# Nanobody design against a class I SAM-dependent methyltransferase

The target is a class I SAM-dependent methyltransferase from Actinomycetota: MQPGNHAEAPAQAPTASYRDSGTVEAWNERYATRGMVWGTDPNRFLADYATGLTPRRVLDLGCGQGRNAVWLATQGHRVTGIDLSPVAIEQARRLAVDHAVEVLFEVANVVEEWMPPPGAFDLVVLSYLQLAPHDRRVAHAKAAESVAPGGTVWLIAHHSDNITDGFAGPQYPEVLFDEKALAADFGELELLRNEKVFRDVEGEDGVVRVAHDILLVATKPAVPDG

The starting nanobody binder, numbered sequentially along its chain: EVQLVESGGGTVQPGGSLRLSCEVSGTISDTYFAGWDRQAPGKQRELVATIASNGEITYADSVKGRFAISRDKDKNTVYLEMNNLKPEDTAVYYCDVESIDERTPQLIHSWGQGTQVTVSS

All structures and binding effects here are computed rather than measured, so they may be mistaken.

## Trial 1

What does p.Tyr32Gln/p.Ser99Ile, in CDR1 and CDR3, do to the binder?

It scores far below the starting design, which remains the reference. Both original residues only graze target Leu104, yet the variant has no reliable pose. Such light contacts do not explain the loss.

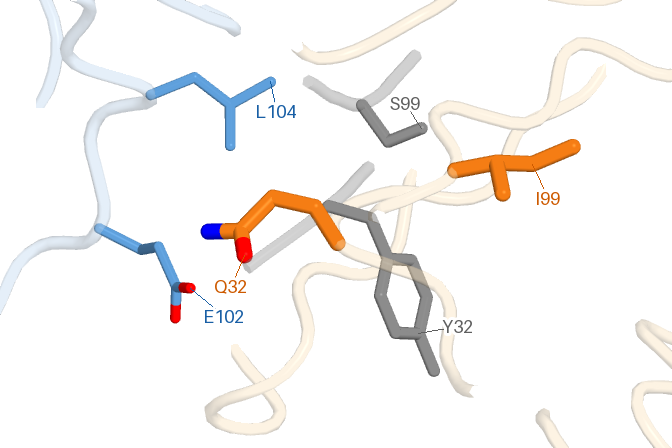
The p.Tyr32Gln/p.Ser99Ile variant is overlaid on the reference pose near target Glu102 and Leu104, with old side chains gray, new ones orange and target residues blue. The close-ups each come from a single predicted structure, whose polar contacts are dashed; the text goes by what most predictions agree on, which may be fewer bonds.

## Trial 2

How does the CDR1 pair p.Tyr32Gly/p.Ala34Gly fare?

Computed binding goes down sharply. Binder Tyr32 and Ala34 brush target Leu104 and Arg78, respectively, and the variant cannot be placed with confidence. Two glycines may loosen the backbone around binder Phe33, which rests on both those target residues.

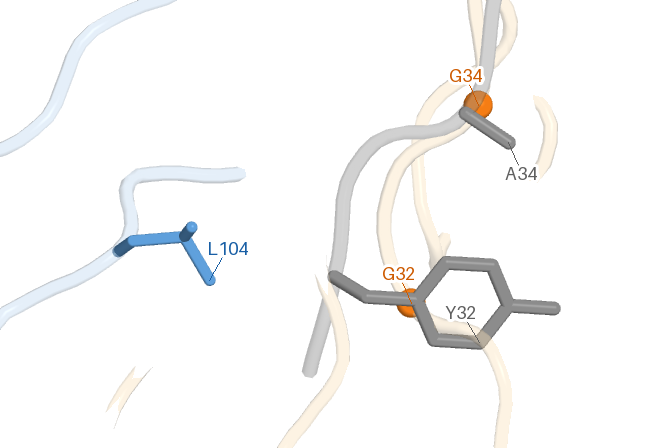
The p.Tyr32Gly/p.Ala34Gly variant is superimposed on the reference pose beside target Leu104.

## Trial 3

What follows from p.Ser53Asp/p.Glu98His, in CDR2 and CDR3?

The pair scores far below the reference. Binder Ser53 normally hydrogen-bonds to target Glu102, while binder Glu98 hydrogen-bonds to target Thr80 and lies against Leu104 and Phe121. No dependable pose emerges for the variant. Aspartate might repel target Glu102, but either replacement could be responsible.

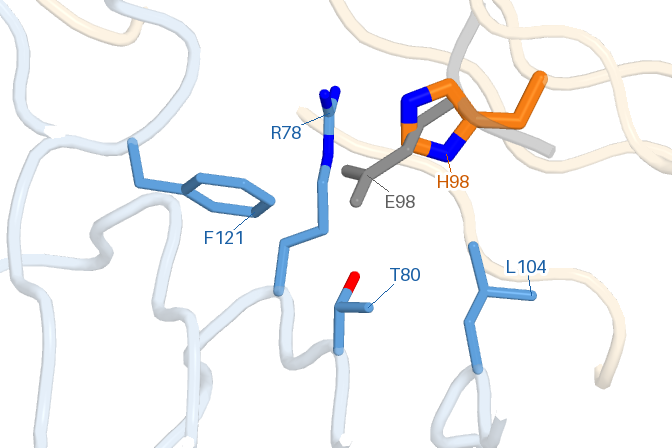
An overlay on the reference pose shows p.Glu98His among target Arg78, Thr80, Leu104 and Phe121.

## Trial 4

What happens when p.Glu56Arg reverses a charge in CDR2?

Computed binding goes up greatly, and this design becomes the reference. The glutamate only skims target Ala100, Val101 and Glu102. Arginine packs against Ala100 and Glu102 in that loop and hydrogen-bonds to the Ala100 backbone. A long, positive hydrogen-bond donor plausibly suits this acidic neighborhood better. The gain comes despite losses elsewhere, including binder Thr50's hydrogen bond to target Arg78.

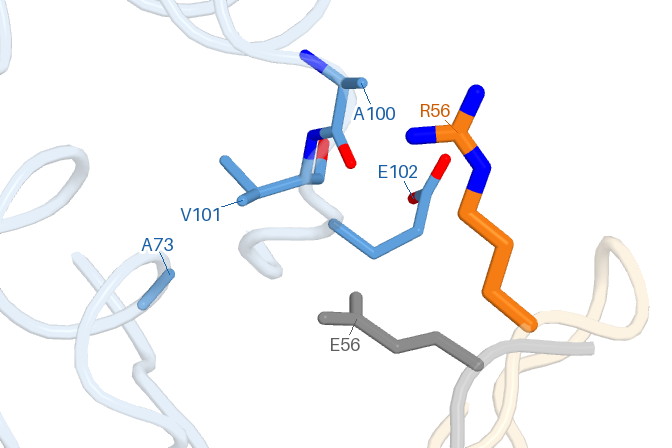
The p.Glu56Arg replacement appears with target Ala73, Ala100, Val101 and Glu102.

## Trial 5

Where does p.Tyr32Trp/p.Leu107Pro, in CDR1 and CDR3, leave the design?

It scores far below the reference. Binder Tyr32 grazes target Leu104, and binder Leu107 covers target Thr80, Pro117 and Phe121, but the variant's placement is uncertain. Tryptophan adds bulk and proline restricts the backbone; this trial cannot separate their effects.

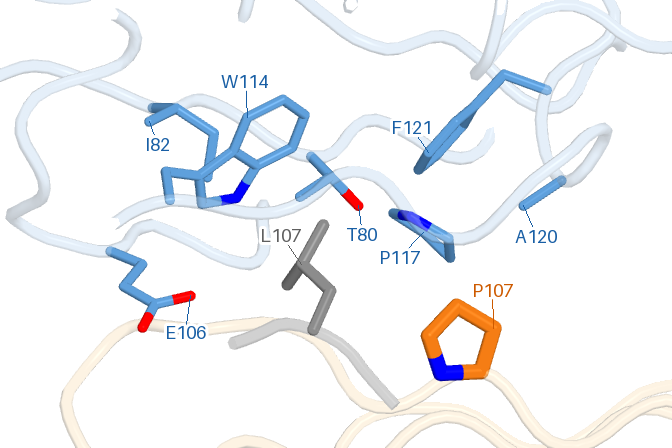
Laid onto the reference pose, p.Leu107Pro is shown near target Thr80, Pro117 and Phe121.

## Trial 6

How does p.Thr58His/p.Asp96Gln, in CDR2 and CDR3, compare?

Computed binding goes down steeply. In the reference, binder Thr58 sits against target Gly76, and binder Asp96 forms salt bridges with target Arg57 and Arg78. The variant has no trustworthy pose. Removing the negative charge is a likely cause, though the larger histidine may contribute.

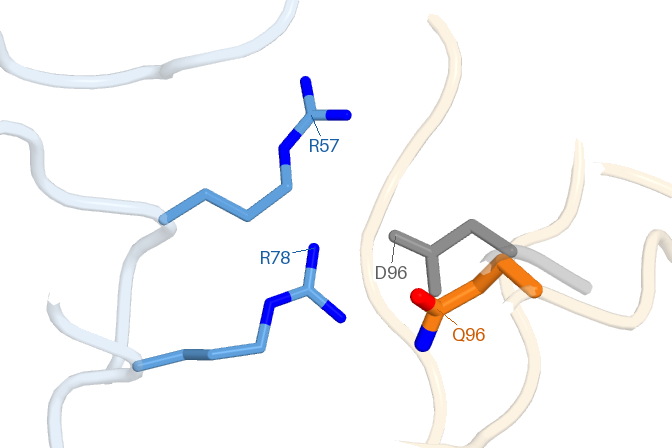
Target Arg57 and Arg78 are drawn beside p.Asp96Gln.

## Trial 7

What is the effect of p.Ser99Tyr/p.Leu107Pro, both in CDR3?

This pair scores above the reference and takes its place. Binder Ser99 has no persistent target contact, whereas Tyr99 lightly meets target Leu104. Binder Pro107 retains only the packing against target Pro117. Elsewhere, binder Leu47 gains contact with target Arg56 and Arg78, so the benefit may be indirect. Since proline is tolerated here, Trp32 may explain trial 5, unless Tyr99 compensates for the proline.

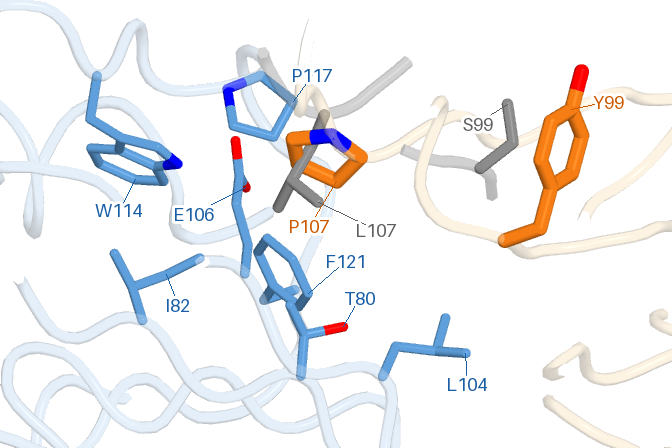
The p.Ser99Tyr/p.Leu107Pro pair appears with target residues including Thr80, Leu104, Pro117 and Phe121.

## Trial 8

What comes of p.Ala34Ser/p.Arg56Ile, in CDR1 and CDR2?

The variant scores far below the reference. Local contacts hardly change: binder position 34 still brushes target Arg78, and binder position 56 still packs against target Val101. Elsewhere, hydrogen bonds rearrange, with binder Asn54 losing its link to the target Ala100 backbone. Losing arginine's charge could matter, consistent with trial 4, but Ser34 may share the blame.

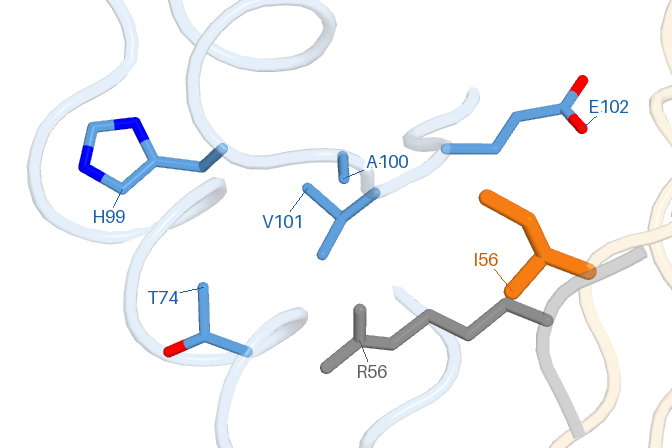
The p.Arg56Ile replacement is shown with target Thr74 and His99 through Glu102.

## Trial 9

What does p.Asp96Phe do in CDR3?

Computed binding goes down by a wide margin. Phenylalanine cannot reproduce the aspartate's salt bridges to target Arg57 and Arg78, and no reliable complex is predicted. This single replacement isolates position 96, suggesting that a small acid suits the arginine pair much better than a bulky, uncharged ring.

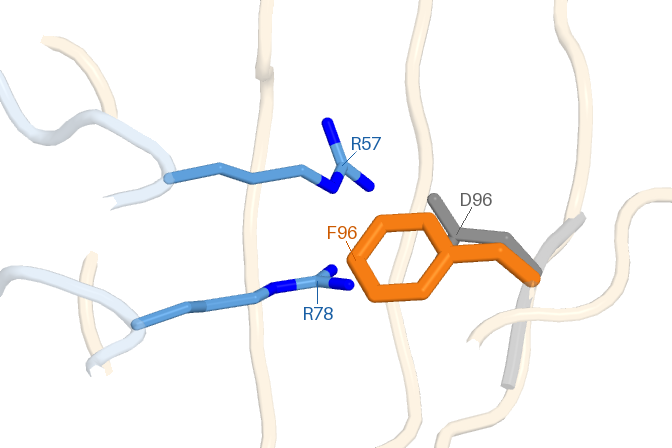
The p.Asp96Phe variant is overlaid on the reference pose at target Arg57 and Arg78.

## Trial 10

How does the design respond to p.Phe33Gln in CDR1?

It scores far below the reference. Binder Phe33 spans target Arg78, Glu102 and Leu104; with glutamine, the pose becomes uncertain. A flexible, polar amide probably cannot match a flat ring resting on leucine and the carbon stems of charged side chains.

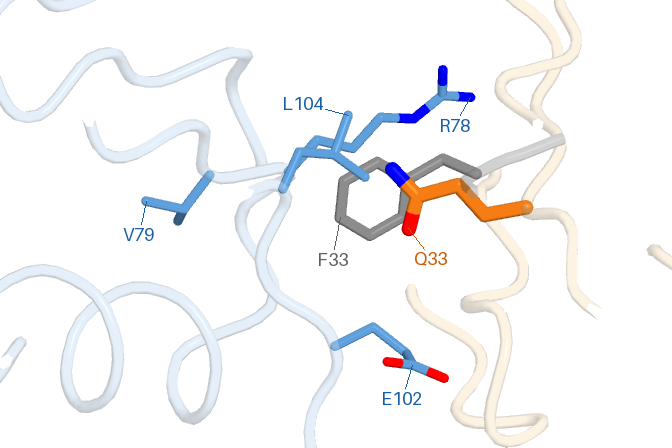
Superimposed on the reference pose, p.Phe33Gln appears with target Arg78, Val79, Glu102 and Leu104.

## Trial 11

What results from p.Thr58Ser/p.Pro107Tyr, in CDR2 and CDR3?

Computed binding goes up, making this the new reference. Binder Ser58 gives up threonine's contact with target Pro55 but stays against target Gly76 and hydrogen-bonds to its backbone. Binder Tyr107 extends beyond target Pro117 to Ala120 and Phe121, a nonpolar patch that should suit an aromatic ring. Binder framework residues Gln44 and Asp61 also gain hydrogen bonds to target Val223 and Thr54, respectively. Neither replacement can be credited alone.

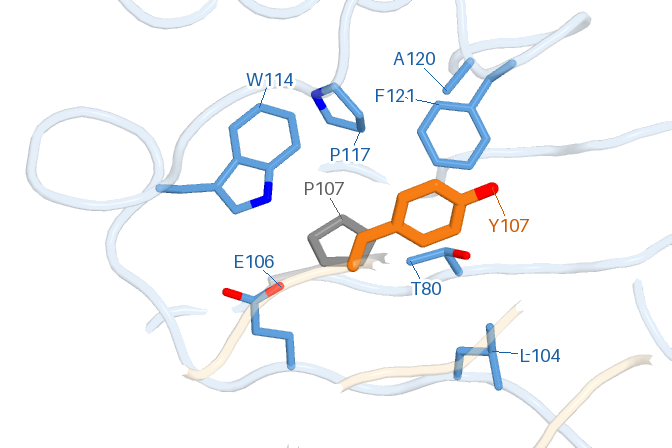
The p.Pro107Tyr replacement is drawn with target residues including Pro117, Ala120 and Phe121.

## Trial 12

How does the CDR3 pair p.Asp96Leu/p.Pro105Arg perform?

It scores far below the reference. Binder Asp96's salt bridges to target Arg57 and Arg78 disappear, as does binder Pro105's packing against target Glu106. Neither new residue holds a steady contact, the pose shifts, and binder Asp37 loses its salt bridge to target Arg57. Given trial 9, the missing aspartate is the leading suspect.

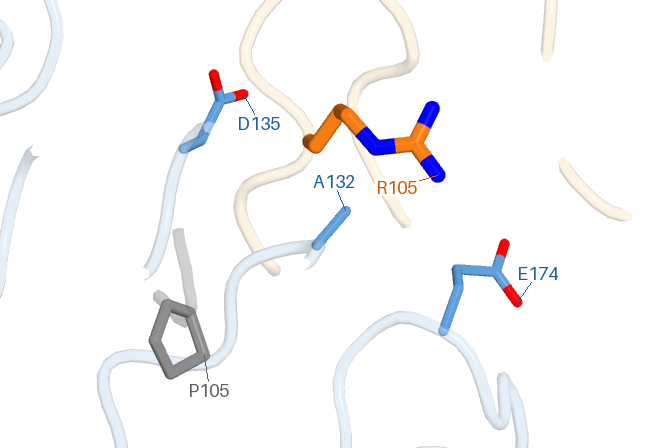
With the reference binder laid onto the new pose, p.Pro105Arg appears near target Ala132, Asp135 and Glu174.

## Trial 13

What difference does p.Tyr59Leu make in CDR2?

Computed binding stays about level, and the reference keeps Tyr59. Either side chain only grazes target Pro55, which suggests that the ring contributes little to the interface.

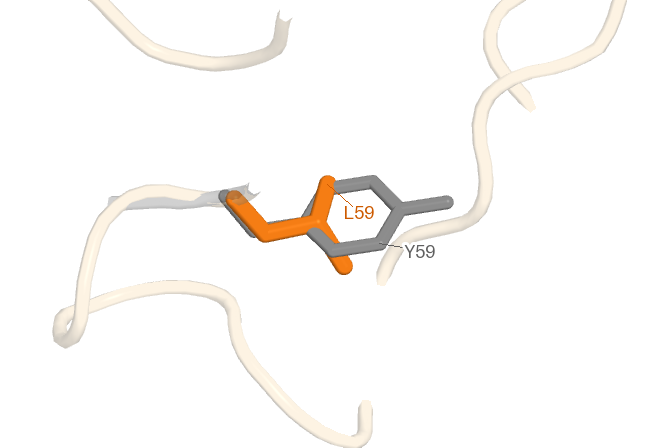
The p.Tyr59Leu replacement is shown with no target residue close enough to draw.

## Trial 14

What happens with p.Thr50Glu/p.Ser53Lys, both in CDR2?

Computed binding goes down heavily. Binder Thr50 packs against and hydrogen-bonds to target Arg78, while binder Ser53 hydrogen-bonds to target Glu102. The new charges look complementary to those partners, yet the variant finds no convincing pose. One or both longer side chains may not fit where a small hydroxyl-bearing residue does.

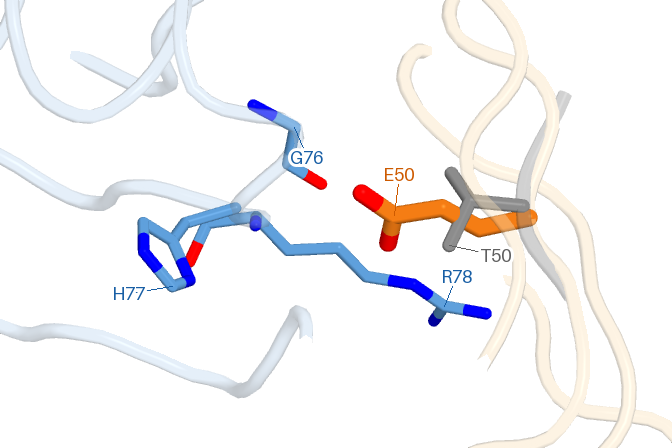
An overlay on the reference pose shows p.Thr50Glu with target Gly76, His77 and Arg78.

## Trial 15

Where does p.Thr31Val/p.Pro105Lys, in CDR1 and CDR3, land?

The pair scores far below the reference. Binder Val31 loses threonine's contact with target Glu102, and binder Lys105, despite its opposite charge, only skims the target Glu106 that proline packs against. Hydrogen bonds from binder Gln44, Ala49 and Asn54 also vanish. The loss of threonine's hydroxyl or proline's rigidity could be responsible.

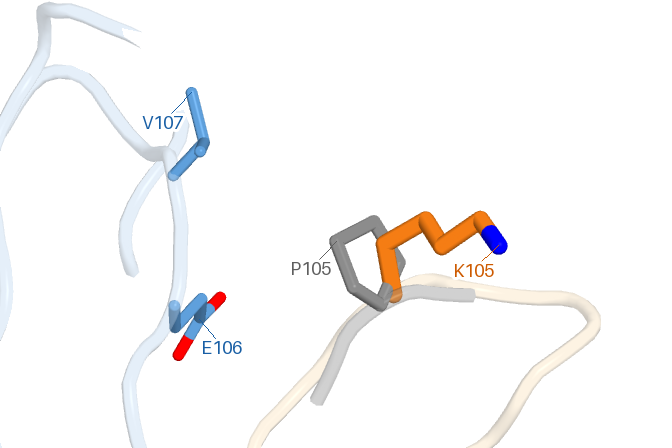
Target Glu106 and Val107 are drawn beside p.Pro105Lys.

## What the predictions favor

The best design comes from trial 11 and scores far above the start, carrying p.Glu56Arg/p.Thr58Ser/p.Ser99Tyr/p.Leu107Tyr: EVQLVESGGGTVQPGGSLRLSCEVSGTISDTYFAGWDRQAPGKQRELVATIASNGRISYADSVKGRFAISRDKDKNTVYLEMNNLKPEDTAVYYCDVEYIDERTPQYIHSWGQGTQVTVSS

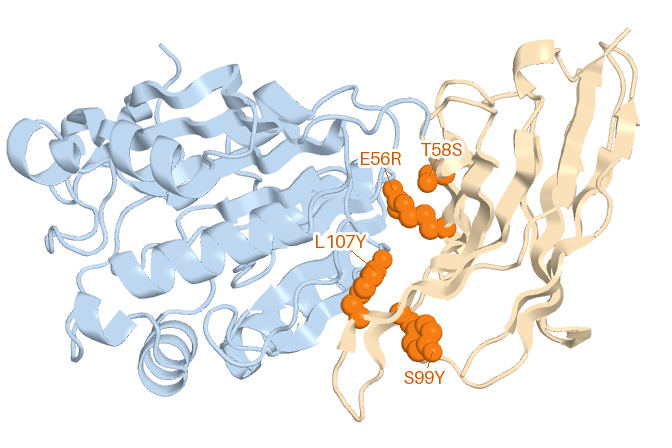
The final complex shows the target in pale blue and the binder in pale orange, with side chains that differ from the start as orange spheres.

The predictions favor acidic residues facing target Arg57 and Arg78: binder Asp96 has the clearest support, with Asp37 and Glu98 also forming modelled salt bridges. They favor aromatic Phe33 over target Arg78, Glu102 and Leu104, and arginine at binder position 56 beside the target's Ala100 to Glu102 loop.

Paired replacements give less certain support to small hydroxyl-bearing residues at binder positions 50, 53 and 58, to Tyr99 and Pro105, and to Tyr107 on the target's Pro117, Ala120 and Phe121 patch. Binder position 59 tolerates leucine.

For predicted binding, avoid uncharged residues at binder position 96, glutamine at 33 and glutamate at 56. Be wary of changing binder Tyr32 despite its light contact, and of adding long charged side chains merely because an opposite charge lies nearby.